The starting design is a 122-residue nanobody directed against a membrane-binding protein from Woeseia oceani.

Target sequence: MACLLLLLTPERYSVFAISPAAEVVDISQLTINNRTGKREYGNRPFSGEARSYFANGGLARAEQYADGRRHGYLRMWHENGQPAFESSYREGRREGPTTSWWSNGNIRTRTEYLDDKPNGVAWSWYRGGQKFKRYNYDAGEPVGLQQGWRTNGKLFSNFEYRNGRTYGLRNANLCIELDDEAFVLN

Starting nanobody: QVQLVESGGGLVQAGGSLRLSCAASGSSVSRLAVGWYRQAPGKQRELVAVIFSNGATDYADSVEGRSTISSDNAKNTVYLQLSSLKPEDTAVYYCNAFYEFLISPADVFDYWGQGTQVTVSS

Residues are numbered sequentially along each chain, not by an antibody scheme. Every structure here is a model, and every effect on binding is predicted from such models rather than measured.

The nanobody's CDR3 loop lies across the target's strands. Its Phe98 rests against target Trp102 and Arg108, while Pro105, Val108 and Phe109 cover a largely nonpolar patch that includes target Leu74, Met76, Ala84 and Phe85. Binder Asp110 pairs with target Arg127. In CDR2, Phe52 meets target Tyr126 and Phe132, and Asp58 pairs with target Arg150. All mutations are in the nanobody, and each variant is compared with the parent sequence, the best design up to that point.

The first variant combines Thr57Phe, Phe98Val and Phe109Thr. Thr57 has no stable partner, Phe98 lies against target Trp102 and Arg108, and Phe109 against target Met76 and His78. The variant is far less likely to bind, by the model, which cannot place it reliably. Removing two aromatic rings probably costs too much nonpolar contact.

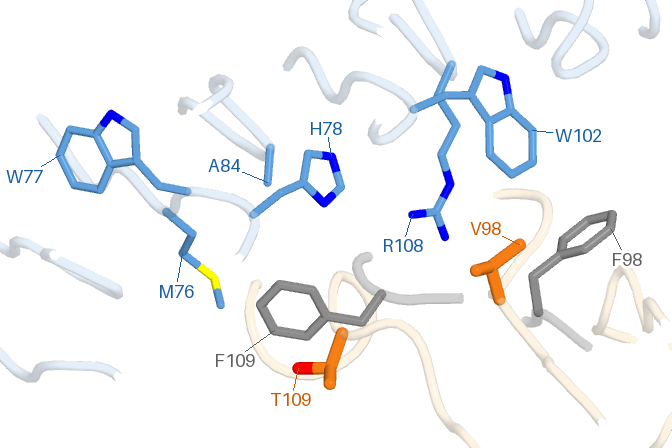
Phe109Thr and Phe98Val near target Met76, His78, Trp102 and Arg108, with old side chains gray, new ones orange and target residues blue. Only one of the repeated predictions is pictured each time, with dashes for its possible hydrogen bonds; the description keeps to bonds found in a majority of the models.

Leu102Thr and Phe109Ser alter a leucine that grazes target Ser100, Arg108 and Thr109, and the ring beside target Met76. Predicted affinity decreases sharply, and again no dependable pose emerges. Small polar side chains may be poor substitutes at one or both sites.

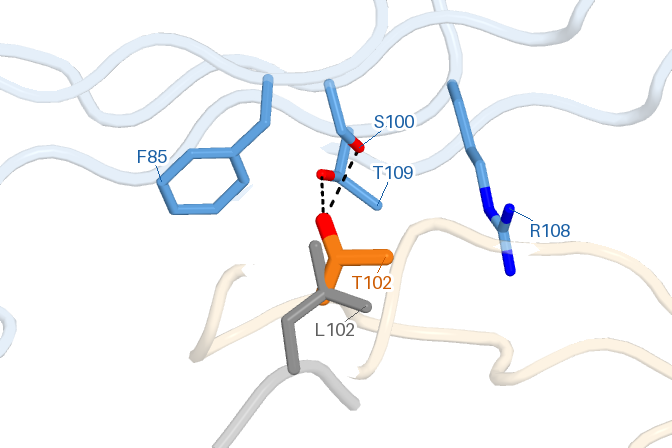
Leu102Thr with target Phe85, Ser100, Arg108 and Thr109.

Phe98Tyr, Leu102Val and Ile103Trp change the ring against target Trp102, the same loosely held leucine, and an isoleucine without a steady partner. The modelled interface improves, and this becomes the parent sequence. In a shifted pose, Tyr98 stays against target Trp102 and Val102 nestles among target Phe85, Ser100 and Arg108. Trp103 covers target Thr111, Pro118 and Tyr137, its backbone hydrogen-bonding to Arg94. Binder Glu100 also pairs with target Lys133, and Phe101 reaches target Ala122 and Trp123. The broader CDR3 footprint plausibly explains the gain, though credit cannot be divided.

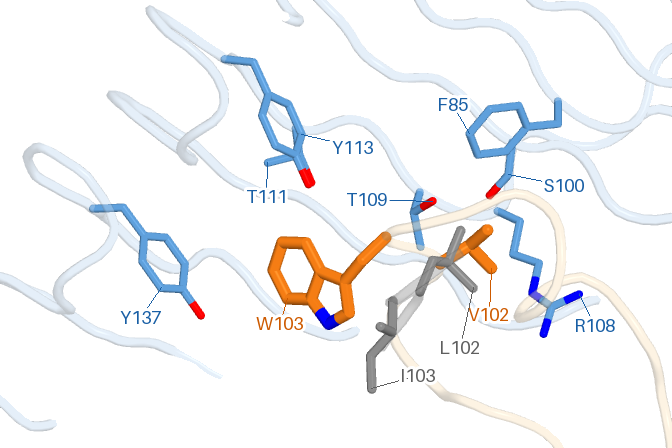
Leu102Val and Ile103Trp with target Phe85, Ser100, Arg108, Thr111 and Tyr137.

Binder Val108 touches target Met76 and makes a backbone hydrogen bond to target Arg108, while Asp110 pairs with target Arg127. With Val108Phe and Asp110Gly, the design scores far below the parent sequence. Phe108 keeps the hydrogen bond and adds target His78, Ala84 and Ser100, but Gly110 holds nothing. The lost salt bridge may outweigh the added surface.

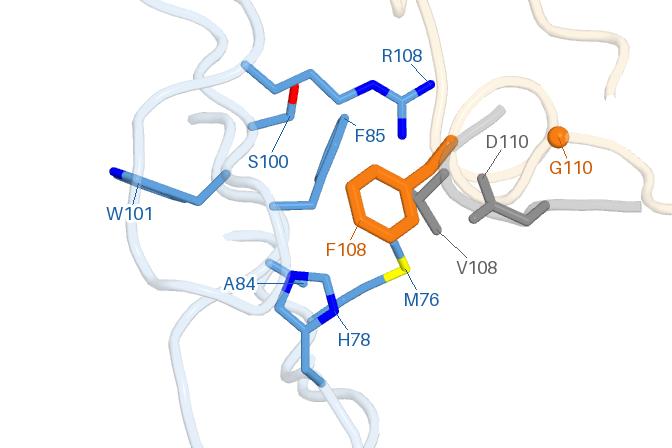
Val108Phe and Asp110Gly with target Met76, His78, Ala84, Ser100 and Arg108.

The next variant carries Ser53Glu, Asp107Leu and Val108Ser. Ser53 only brushes target Lys133; the backbones of Asp107 and Val108 both bond to target Arg108. The combination is computed to be highly unfavorable, and its placement is uncertain. Disturbing the segment beside that arginine is one possible cause.

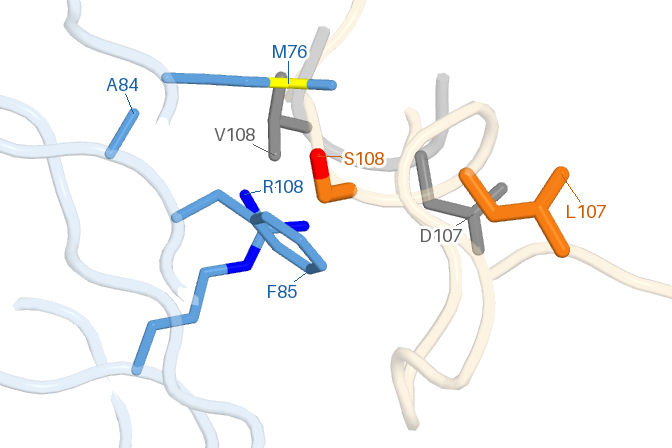
Val108Ser and Asp107Leu with target Met76, Ala84, Phe85 and Arg108.

Asn54Asp and Asp110Glu modify the residues against target Phe156 and Arg127, respectively. Predicted affinity increases, and both mutations enter the parent sequence. Asp54 makes only light contacts, including target Lys133 and Phe156. Glu110 preserves the salt bridge and also leans on target Trp102. Its extra methylene may help, as may the new negative charge near the lysine.

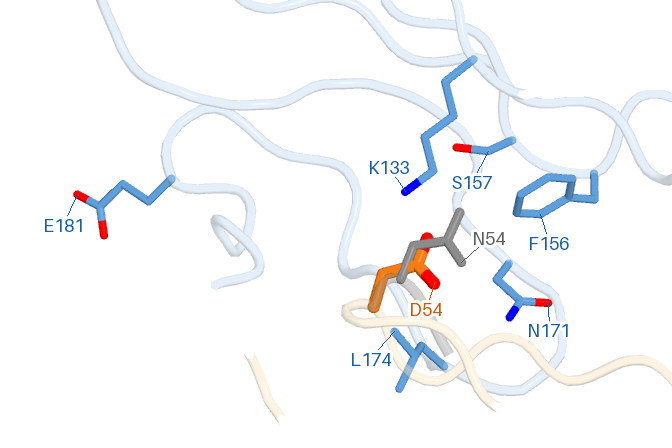
Asn54Asp with target Lys133, Phe156, Asn171 and Leu174.

Phe101Val, Val102Leu and Asp107His replace a ring spread over target Ala122, Trp123, Ser124, Lys133 and Tyr135, the valine against target Phe85, and an aspartate whose backbone bonds to target Arg108. This design scores below the parent sequence. The pose moves, Val101 finds no partner, Leu102 and His107 barely reach the target, and binder Glu100 separates from target Lys133. A generally looser loop seems responsible.

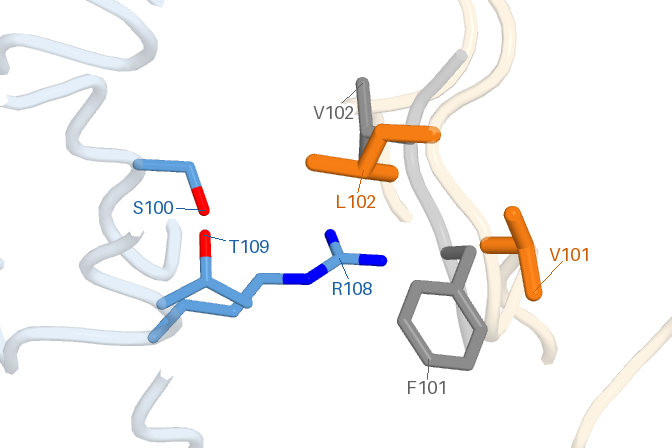
Phe101Val and Val102Leu with target Ser100, Arg108 and Thr109, the old binder superimposed on the new pose.

Another variant combines Trp103Thr, Pro105Glu and Val108Pro. The tryptophan covers target Thr111, Pro118, Ala122 and Tyr137; the proline meets target Arg61, Leu74, Met76 and Phe85; the valine touches target Met76 and Ala84. The modelled interface deteriorates severely. Pro108 retains the valine's contacts, but Thr103 makes only glancing ones, Glu105 has no stable partner, and Asp107 loses its backbone bond. The missing indole and an altered loop shape could both contribute.

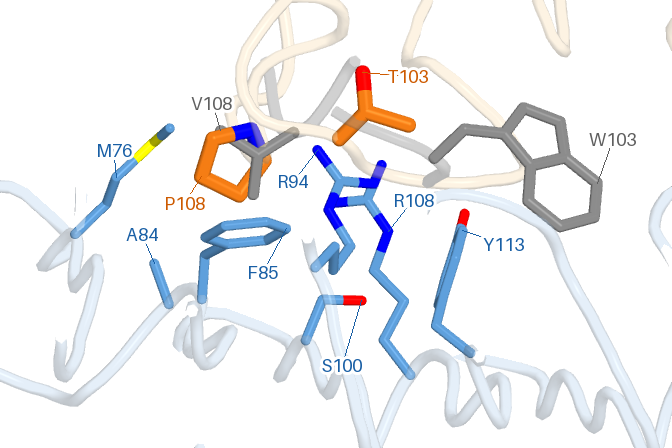
Val108Pro and Trp103Thr with target Met76, Ala84, Phe85, Arg94 and Tyr113.

Phe101Gly, Val102Ile and Val108Gly affect the residues over target Trp123, Phe85 and Met76, respectively. By the model, binding becomes much less likely. Ile102 still meets target Phe85 and Thr109, but neither glycine replaces the lost side-chain contacts, and the shifted pose breaks Glu100's salt bridge. Two glycines probably also make the loop harder to order.

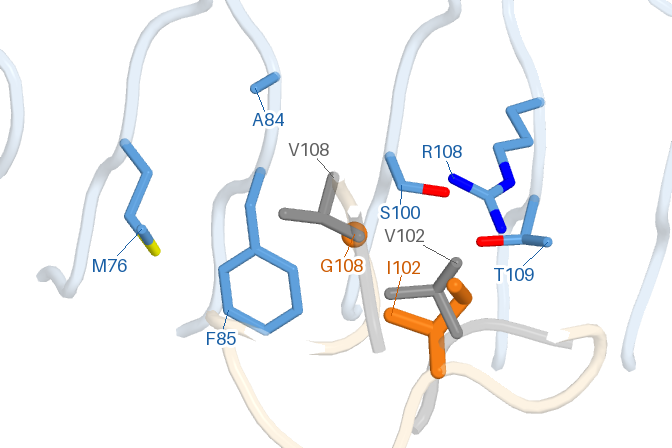
Val102Ile and Val108Gly with target Met76, Ala84, Phe85 and Thr109.

Asp54Met and Pro105Phe substitute larger nonpolar groups for the aspartate skimming target Lys133 and the proline on the Leu74 patch. The pair is computed to be unfavorable. Met54 engages target Asn171, partly through a backbone hydrogen bond, and Phe105 has the same neighbors as proline. These contacts do not explain the decline.

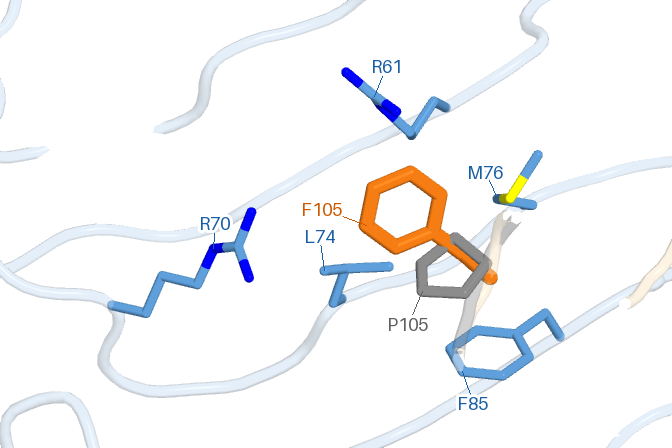
Pro105Phe with target Arg61, Arg70, Leu74, Met76 and Phe85.

Binder Glu100 lies against target Phe132 and pairs with Lys133, Val102 sits by target Phe85, and Trp103 reaches target Pro118 and Tyr137. When Glu100Gly, Val102Ile and Trp103Thr are introduced, predicted affinity falls steeply. Ile102 fits much as valine does, but Gly100 forfeits the salt bridge and Thr103 keeps only the backbone bond to target Arg94. Those two truncations are the likelier causes.

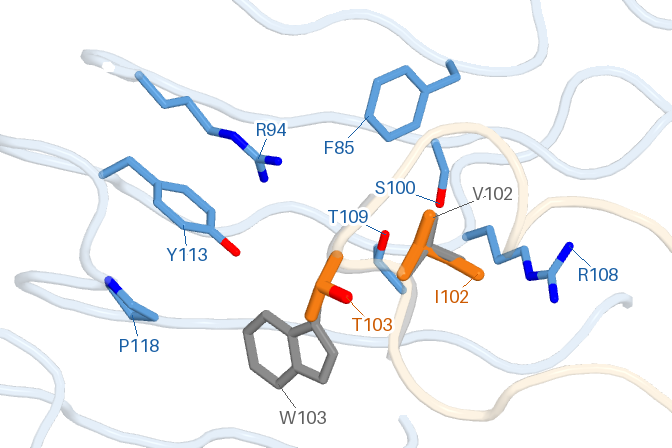
Val102Ile and Trp103Thr with target Phe85, Arg94, Ser100, Arg108 and Pro118.

Asp54Trp, Pro105Phe and Val108Trp put aromatic rings at the light contact with target Lys133 and at two positions over target Met76. The result scores well below the parent sequence. Trp54 covers target Phe132 and Phe156, Phe105 keeps proline's partners, and Trp108 extends to target His78. However, Asp107 loses its backbone bond to target Arg108, suggesting that the bulk distorts the loop.

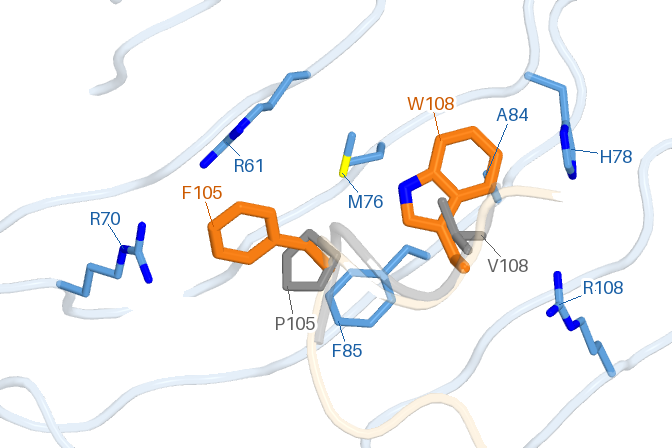
Val108Trp and Pro105Phe with target Arg61, Met76, His78, Ala84 and Phe85.

Asn96Gln lengthens a residue at the edge of target Arg127, and Pro105Met replaces the proline against target Leu74 and Phe85. Predicted affinity is essentially unchanged, so the parent sequence stays. Gln96 remains peripheral, and Met105 occupies the same patch. Proline's rigid ring appears dispensable here.

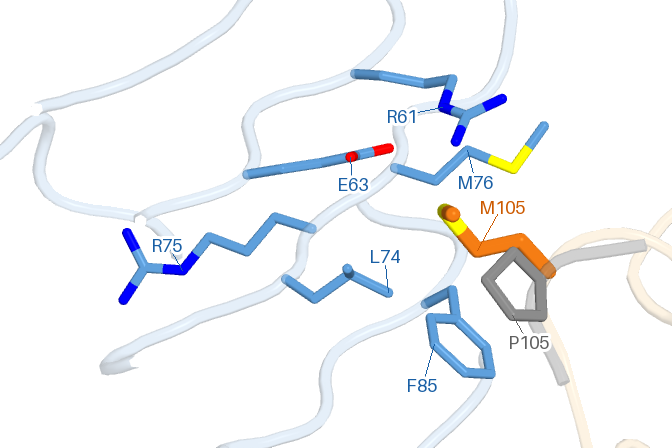
Pro105Met with target Arg61, Leu74, Met76 and Phe85.

Asp54Thr and Tyr98Gln remove the charge near target Lys133 and the ring against target Trp102. The modelled interface deteriorates. In a shifted pose, Thr54 hydrogen-bonds to target Tyr126 and, through its backbone, Arg150, while Gln98 still touches the tryptophan. The contacts give no clear reason, although an amide may cover an indole less well than a ring does.

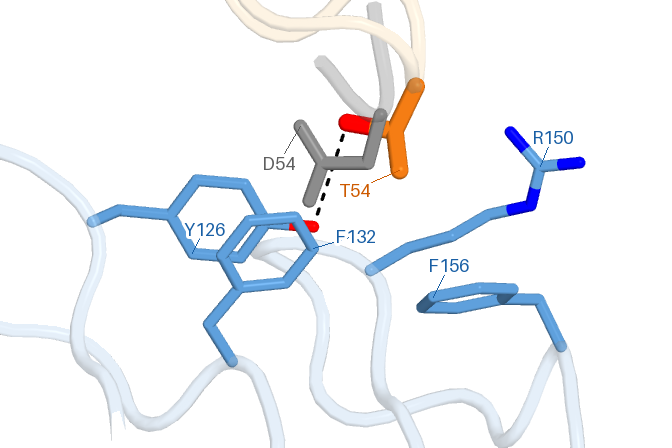
Asp54Thr with target Tyr126, Phe132, Arg150 and Phe156, the old binder overlaid on the new pose.

Glu100Met, Val102Leu and Phe109Val change the partners of target Lys133, Phe85 and Met76, respectively. This variant is much less likely to bind, by the model. The nanobody shifts, and Met100 lies against target Tyr126 and Phe132 but cannot form a salt bridge. Leu102 sits loosely and Val109 loses contact. A new pairing of Asp54 with target Arg150 apparently cannot compensate.

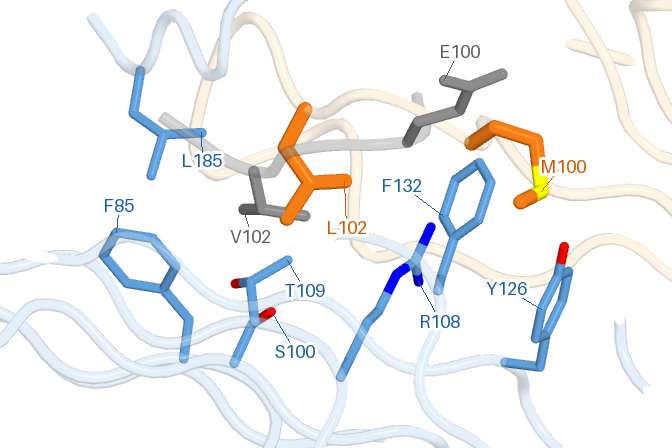
Val102Leu and Glu100Met with target Phe85, Ser100, Arg108, Tyr126 and Phe132.

Phe101Gly, Val102Phe and Trp103Pro rewrite the stretch that covers target Trp123, Phe85 and Tyr137. Predicted affinity decreases. As the pose changes, Phe102 takes over the surface vacated by Phe101, including target Trp123 and Tyr135, while Gly101 and Pro103 make only faint contacts. The relocated ring probably cannot offset the empty tryptophan site and Glu100's broken salt bridge.

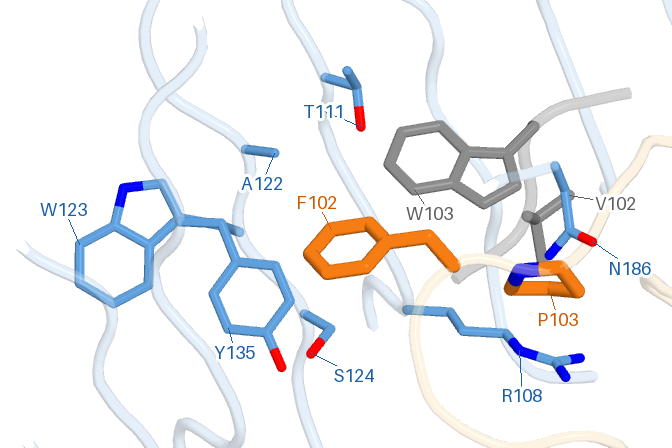
Val102Phe and Trp103Pro with target Thr111, Ala122, Trp123, Ser124 and Tyr135.

Ala56Leu, Phe101Gly and Pro105Glu alter the residues against target Phe156, Trp123 and Leu74, respectively. The variant scores about level with the parent sequence, which is retained. Leu56 adds target Asn173, and Gly101 has no steady partner. Glu105 keeps proline's contacts and forms salt bridges with target Arg61 and Arg70. Gains at these arginines may balance the loss of the ring.

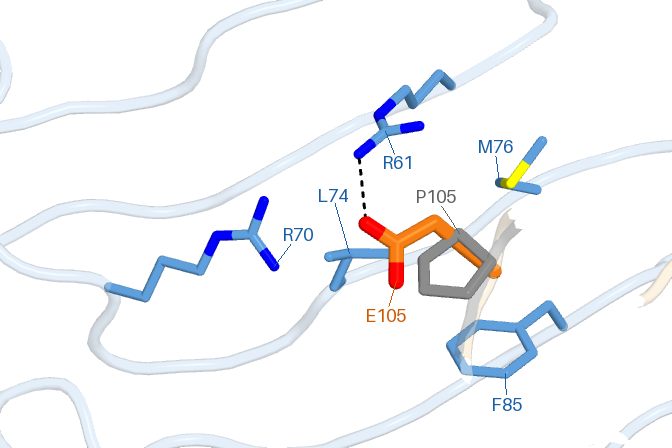
Pro105Glu with target Arg61, Arg70, Leu74, Met76 and Phe85.

Ser53Arg, Ser104Asp and Pro105Glu introduce charges at a serine brushing target Lys133, another skimming target Phe85 and Arg94, and the proline on the Leu74 patch. The combination is computed to be favorable and is carried forward. Arg53 lies along target Leu178 and pairs with Asp180, while Asp104 stays peripheral. Glu105 keeps the nonpolar contacts and pairs with target Arg61, Arg70 and Arg94, and Asp54 now pairs with target Arg150. Complementary charges probably drive the gain, despite binder Glu100 approaching the like-charged target Glu181.

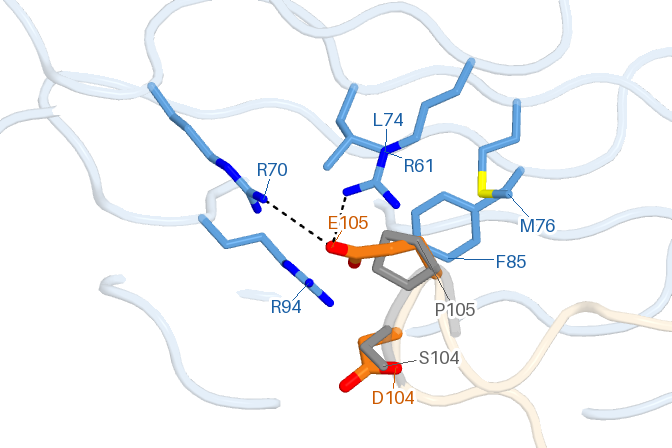
Pro105Glu and Ser104Asp with target Arg61, Arg70, Leu74, Phe85 and Arg94.

This last variant is the best overall. It scores far above the starting design, with a confidently modelled interface, and carries Ser53Arg, Asn54Asp, Phe98Tyr, Leu102Val, Ile103Trp, Ser104Asp, Pro105Glu and Asp110Glu.

Final nanobody: QVQLVESGGGLVQAGGSLRLSCAASGSSVSRLAVGWYRQAPGKQRELVAVIFRDGATDYADSVEGRSTISSDNAKNTVYLQLSSLKPEDTAVYYCNAYYEFVWDEADVFEYWGQGTQVTVSS

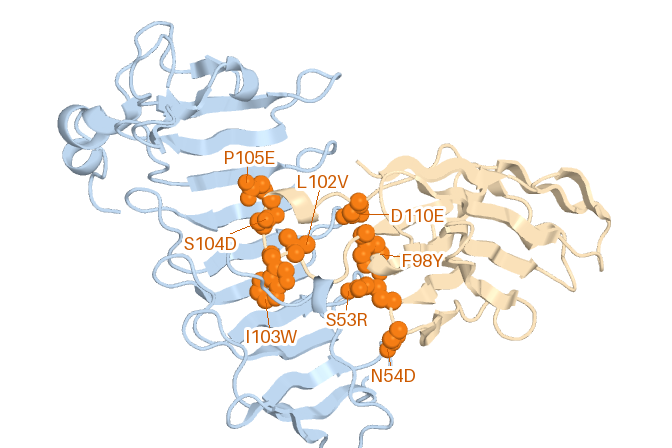
The final complex, with the target pale blue, the nanobody pale orange and side chains that differ from the start as orange spheres.

The predictions favor a CDR3 that fits closely along the target's strands, although every variant combines mutations, so preferences at single positions remain inferences. The favored binder has an aromatic ring at 98 against target Trp102, a compact valine at 102 beside target Phe85, and tryptophan at 103 over target Pro118 and Tyr137. Phe101 covers target Trp123 and Tyr135, though its loss can apparently be offset. Val108 and Phe109 cover target Met76, and the backbones of binder Tyr99 and Val108 bond to target Arg108.

Around this core, the predictions favor acidic side chains facing the target's basic ones: Glu100 at Lys133, Glu110 at Arg127, Asp54 at Arg150, and Glu105 among Arg61, Arg70 and Arg94, provided the surrounding loop holds it there. Target Asp180 calls for the opposite charge, supplied by binder Arg31 and Arg53. The changes to avoid, on these predictions, are shrinking Trp103 or Phe109, replacing Val108, removing the charge at 100 or 110, and adding bulk merely to touch more surface.